# Side-chain replacements in a minibinder against a LuxR-family regulator

A binder at this site must cover exposed hydrophobic side chains while accommodating the aspartates and lysines beside them, which are costly to strip of water. The target is a two-component transcriptional regulator of the LuxR family from Flavobacteriales, and the binder is a helical protein of 71 residues. All structures and binding effects described here are computed rather than measured.

Target sequence: MRSTIKIAIIDDHLIFLKGLTMLLEQEEHFKVIYSCNTYSDLMRNLQSEIPDLLITDISMPQINGIELSKMIRKLYPTVKILTMSSYSNMVSTDDVDGYLLKDADSDVLIAGIKNMVWNDAKVFHKDFQPAAKYDFSKNIVSKREKEIISYIGKGFTTEEIAEKLYISKHTVETHRKNIFNKLQVNNIAALVKKSITLGLLDV

Starting binder: RKPTIFEKIFSLYVRKMKKELSRPNRRAVDIAVRYLRRRRGRGNGRRLVQLKYAFIKILQQIAREERRRRR

In the starting model, which is the first working design, the binder's N-terminal loop follows target residues D103 to D107. Its helix 1 lays I5, I9, L12 and Y13 across a surface that includes target F16, G19, M22 and L23, while its helix 3 covers target I15.

## Design 1: K8R/Y13L/L59I

For K8R/Y13L/L59I, predicted binding to the target is lower. Binder Y13 covers target I15, G19 and M22 and hydrogen-bonds to the I15 backbone, whereas leucine reaches only target K18 and G19. This loss plausibly outweighs a new hydrogen bond from R8 to target Q26. Binder K16 also settles against target M22, near the like-charged K18. Position 59 stays outside the interface.

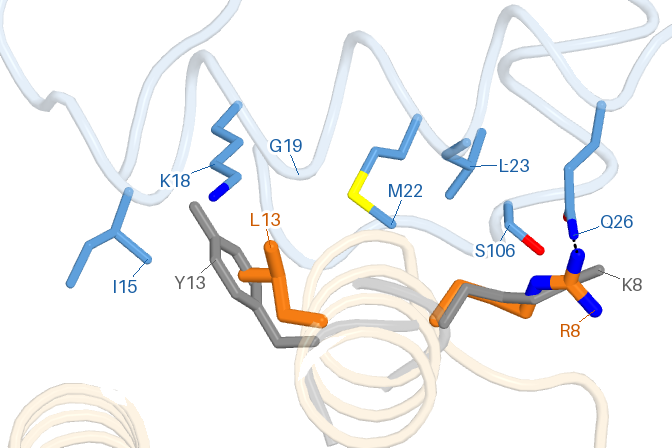
Y13L and K8R, with old side chains gray, new ones orange, and target residues, including I15, G19 and Q26, blue. Each close-up shows one of several predicted models, with close polar atoms joined by dashes; a bond that most other predictions lack is treated as absent in the text.

## Design 2: K16H

With K16H in place, the binder is predicted to underperform the working design. This helix 1 lysine only grazes target M22, and histidine makes no lasting contact, a difference too small to explain the result.

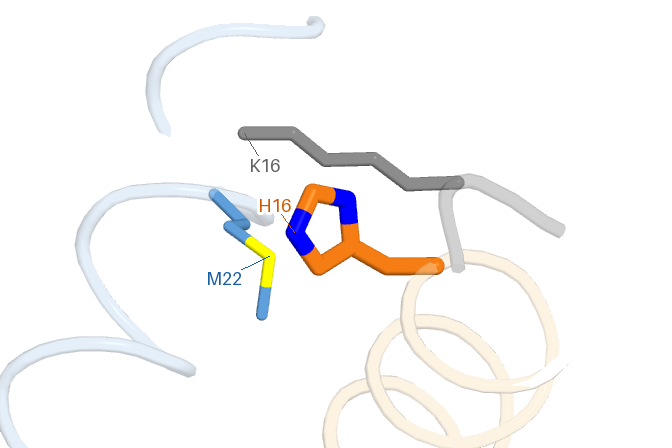
K16H beside target M22.

## Design 3: K8A

The binder is altered by K8A, and its modelled grip stays about as it was. Alanine touches target L23 as lysine does, suggesting that length and charge add little at this helix 1 position. K8 is retained.

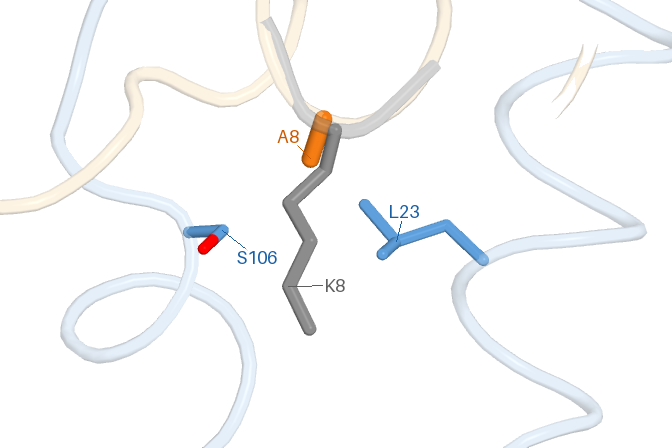
K8A with target L23 and S106.

## Design 4: I56L

The I56L variant is expected to lose affinity. Both isomers rest against target I15 from helix 3, and binder Y13 gains contact with target K18, so the contacts offer no clear cause. The β-branched isoleucine may simply fit better.

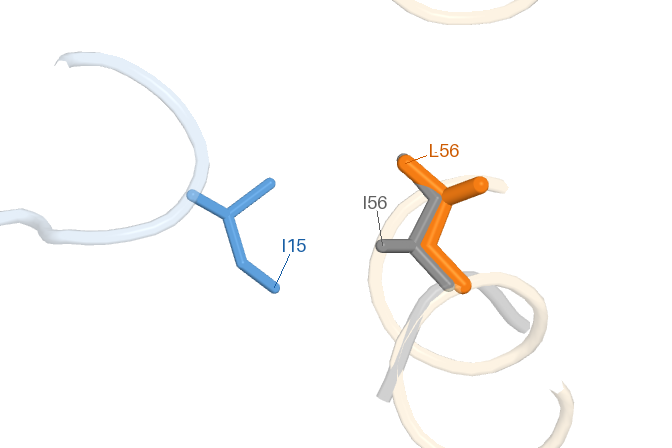
I56L beside target I15.

## Design 5: Y13R/R46Y/I56T

Y13R/R46Y/I56T, compared with the working design, is predicted to reduce affinity sharply, and no reliable bound structure emerges. Binder Y13 and I56 both cover target I15, so making them charged or polar probably removes hydrophobic burial. The contribution of R46Y, near target Y87, cannot be separated.

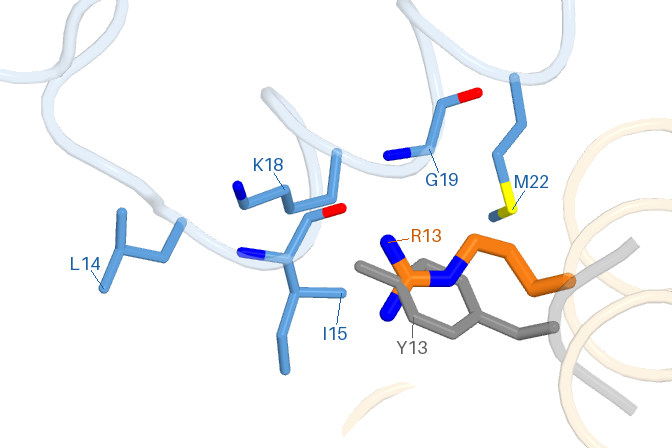
Y13R laid onto the earlier pose, with target I15, G19 and M22.

## Design 6: I9M

The computed effect of I9M on binding is negative. Methionine meets target F16, G19 and L20 as isoleucine does, but binder I5, one helical turn away, loses target F16. The longer, more flexible side chain may disturb the neighbouring packing.

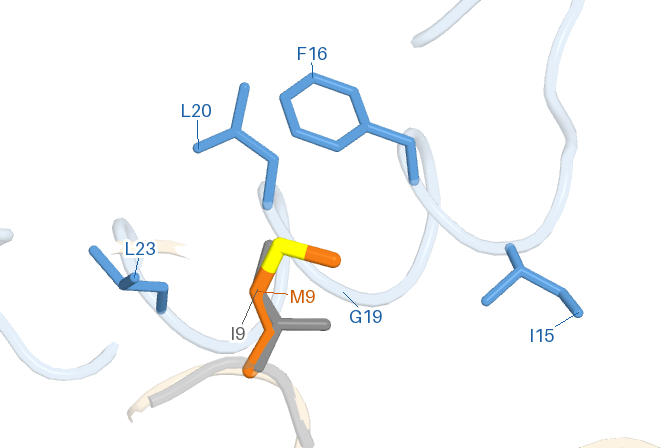
I9M among target F16, G19 and L20.

## Design 7: I5V/I9M/I56Q

For I5V/I9M/I56Q, predicted binding is far lower, and the binder's placement becomes uncertain. Binder I5 normally nests among target F16, K102, A104, S106 and L109. Shortening it, and setting a polar glutamine beside target I15, may compound the cost of I9M.

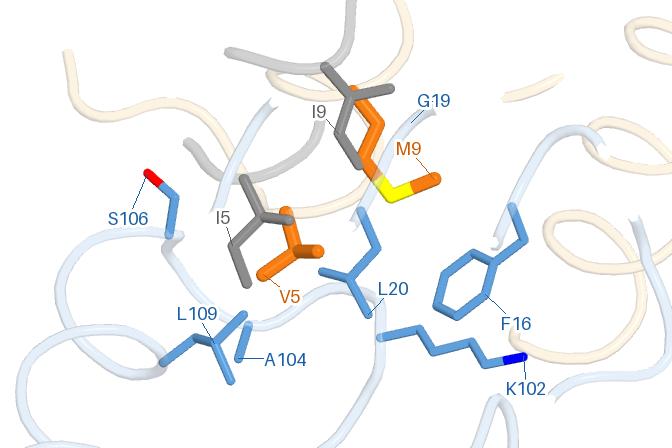
I5V and I9M with target F16, L20, A104 and L109.

## Design 8: K2H/P3L/Y13L

With K2H/P3L/Y13L in place, the binder is expected to fall short of the working design. Histidine gives up the salt bridge from K2 to target D107, and L13 keeps only target G19; either loss could matter. L3 preserves the hydrogen bonds to target S106, which use the binder's backbone.

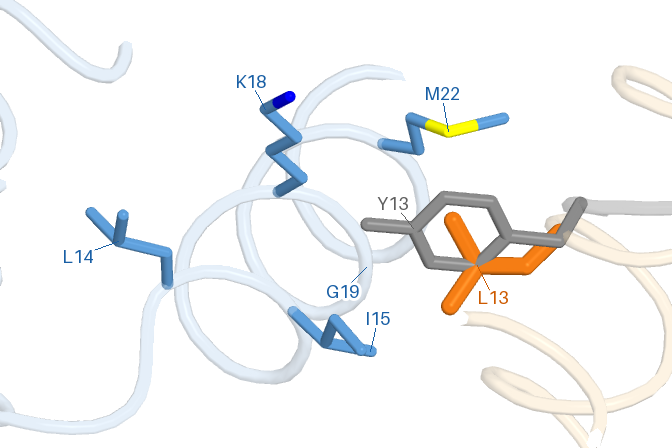
Y13L with target I15, G19 and M22.

## Design 9: F6H

The binder is altered by F6H, and its predicted grip is thereby tightened. Phenylalanine, early in helix 1, merely brushes target K102. Histidine lies against target F16, K102 and D103 and hydrogen-bonds to the K102 backbone, while binder Y53 also reaches target F16. A smaller, polar ring appears to suit this boundary between hydrophobic surface and charged loop. This variant becomes the working design.

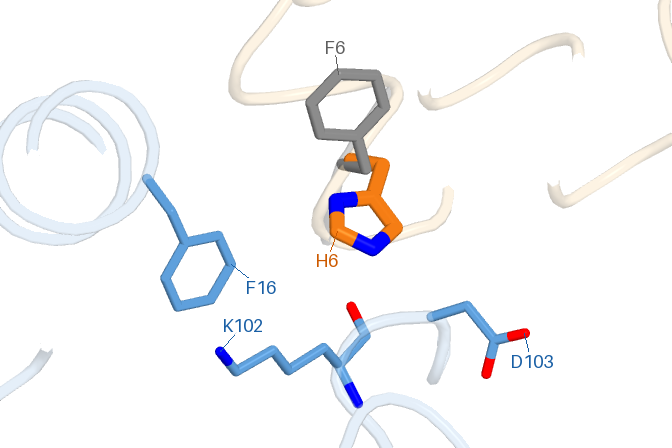
F6H with target F16, K102 and D103.

## Design 10: I5T/Y13R/I56L

The I5T/Y13R/I56L variant is expected to lose much of its affinity, and it has no dependable docked position. Besides the unfavourable I56L, it brings a hydroxyl and a charge to largely nonpolar contacts, probably at a cost in desolvation.

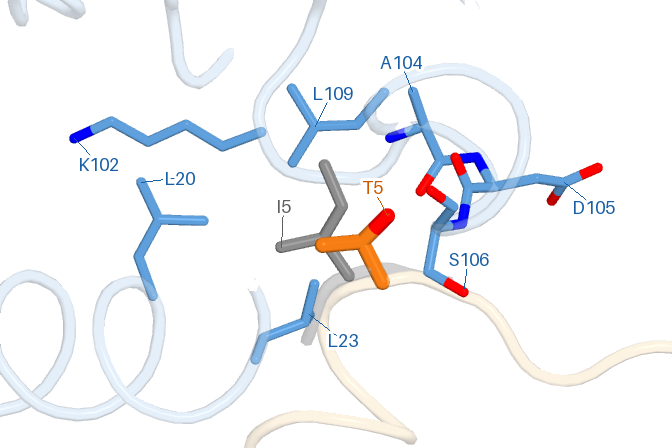
I5T laid onto the earlier pose, with target A104, S106 and L109.

## Design 11: I5E/K57L/Q60R

I5E/K57L/Q60R is predicted to reduce affinity greatly relative to the working design, leaving the bound arrangement unresolved. Binder K57 and Q60 only skim target I15 beforehand, so the likelier cause is a carboxylate in the pocket beside target L109, although I5E is not tested alone.

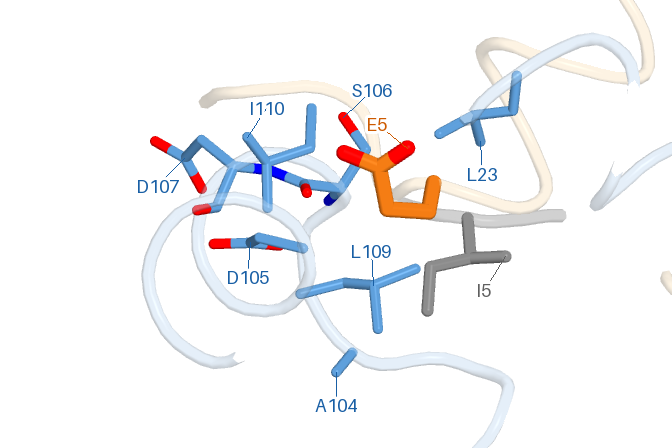
I5E laid onto the earlier pose, with target A104, D105 and L109.

## Design 12: Y13F

The predicted effect of Y13F on binding is essentially neutral. Phenylalanine loses the hydrogen bond to the target I15 backbone, but still covers target I15, G19 and M22 and adds K18; binder I9 loses target L20. Together with the leucine and arginine variants, this suggests that the ring matters more than its hydroxyl. Y13 is retained.

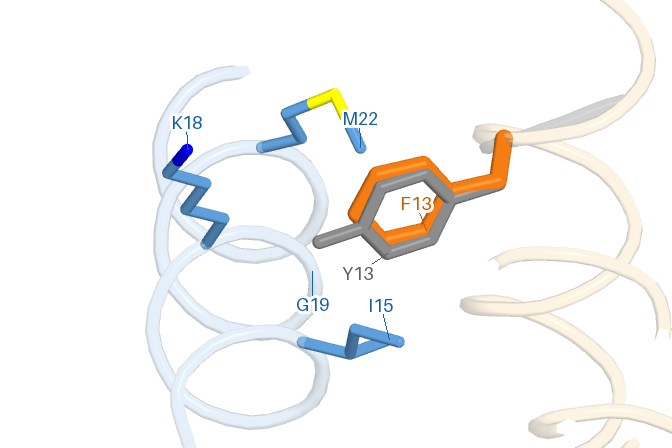
Y13F with target I15, K18, G19 and M22, the old binder laid onto the new pose.

## Design 13: K2L/I5A/K8R

For K2L/I5A/K8R, computed binding is much lower, with no trustworthy model of the complex. Alanine probably leaves the pocket around binder position 5 underfilled, and K2L removes a positive charge near target D105 and D107. The individual contributions remain unknown.

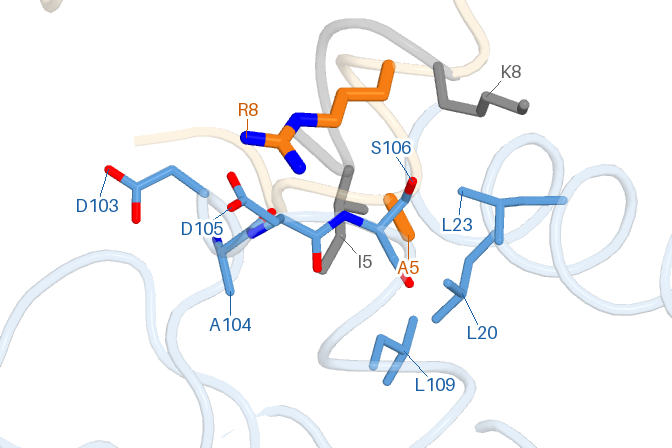
I5A and K8R laid onto the earlier pose, with target L23, A104 and L109.

## Design 14: K8R

With K8R alone in place, the binder is predicted to roughly match the working design. Arginine stays against target L23 and adds hydrogen bonds to target Q26 and S106, which may do little more than replace bonds to water. K8 is again retained.

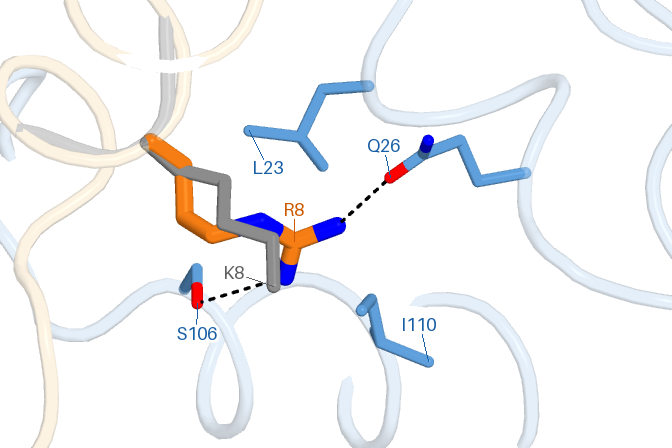
K8R with target L23, Q26 and S106.

## Design 15: G45R/R46E/Q60V

The binder is altered by G45R/R46E/Q60V, and its modelled hold on the target tightens. Where glycine makes no stable contact, R45 forms a salt bridge from helix 3 to target D103. E46, like the arginine before it, only grazes target Y87, and V60 gives up a marginal contact with target I15. The salt bridge is a plausible explanation, but no variant isolates it. All three replacements join F6H in the working design.

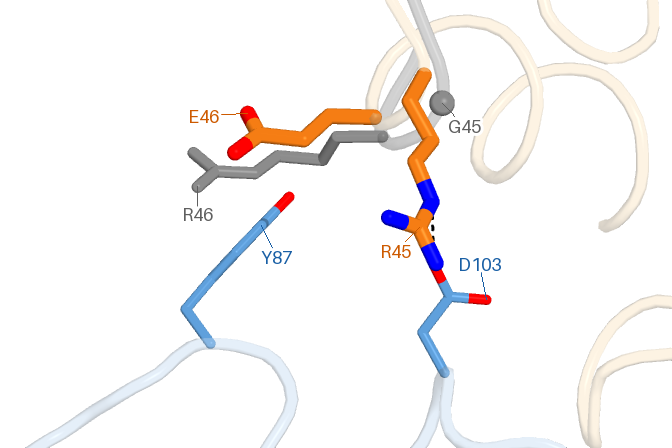
G45R and R46E with target Y87 and D103.

## Design 16: I9M/K16H/Q50A

The I9M/K16H/Q50A variant is expected to suffer a large loss of affinity. M9 extends to target L23 and H16 rests on target M22, yet binder I5 and H6 both lose target F16, and Y13 loses its hydrogen bond to target I15. Position 50 lies away from the target. The separate penalties of I9M and K16H appear to accumulate.

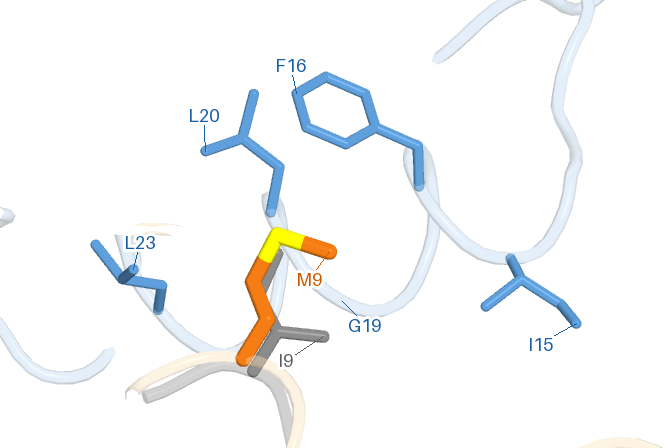
I9M with target F16, G19, L20 and L23.

## Design 17: I9M/K18R/V49T

I9M/K18R/V49T, compared with the working design, is predicted to reduce affinity. Position 9 loses target L20, and binder Y53 loses target F16. Binder positions 18 and 49 form no persistent contact before or after, which points to methionine as the probable cause.

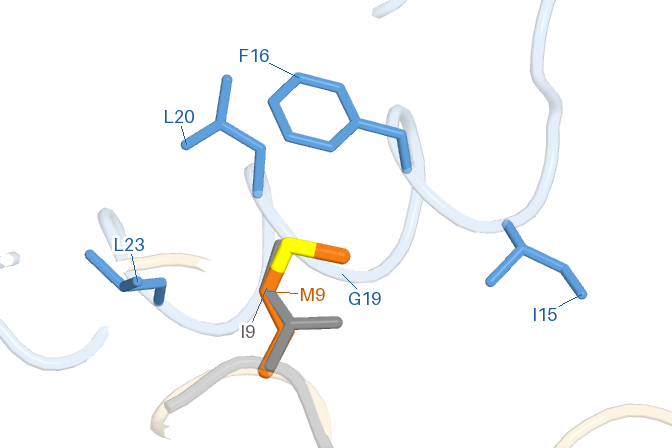
I9M near target I15, F16 and L20.

## Design 18: P3L/I9M/K19A

The modelled effect of P3L/I9M/K19A on binding is negative. L3 keeps the backbone bonds to target S106, and binder position 19 remains outside the interface. M9 again misses target L20, binder H6 and Y53 lose target F16, and Y53 also loses target H13. A hydrogen bond gained between H6 and target D103 apparently does not compensate.

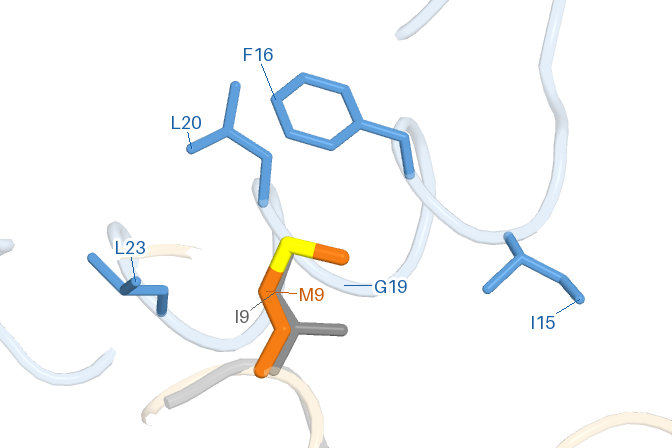
I9M with target F16, G19 and L20, the old binder laid onto the new pose.

## The final design: F6H/G45R/R46E/Q60V

Design 15 is the best overall. It is predicted to bind far better than the starting binder, and its interface is modelled with confidence.

Final binder: RKPTIHEKIFSLYVRKMKKELSRPNRRAVDIAVRYLRRRRGRGNRERLVQLKYAFIKILVQIAREERRRRR

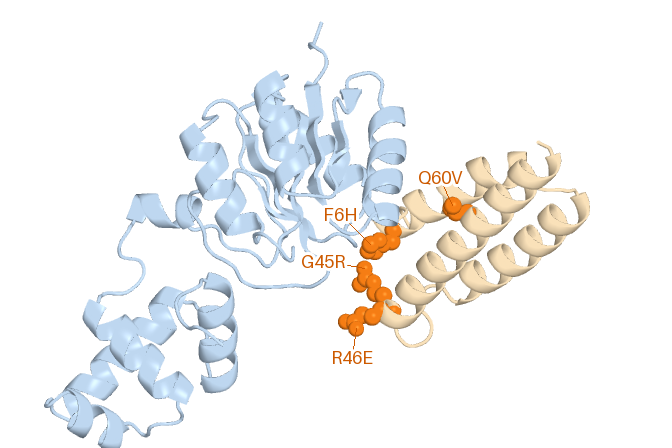
The final complex, with the target pale blue, the binder pale orange, and side chains that differ from the start as orange spheres.

## What the target asks of a binder

The predictions favour a closely fitted hydrophobic centre: isoleucine at binder position 5 between target F16 and L109, at 9 over target G19 and L20, and at 56 against target I15. Position 13 accepts tyrosine or phenylalanine. Binder L12 and Y53 extend this surface but are never varied, and the backbone at positions 3 and 5 hydrogen-bonds to target S106 and A104.

At the rim, the predictions favour polar partners for the target's charged residues: histidine at 6 beside target K102, lysine at 2 near target D107, and arginine at 45 facing target D103, the last supported only together with E46 and V60. Position 8 tolerates alanine, lysine or arginine.

They disfavour I9M, I56L and K16H, each even alone. On the evidence of combined replacements, a binder should also avoid smaller or polar residues at 5, leucine or arginine at 13, and polar residues at 56.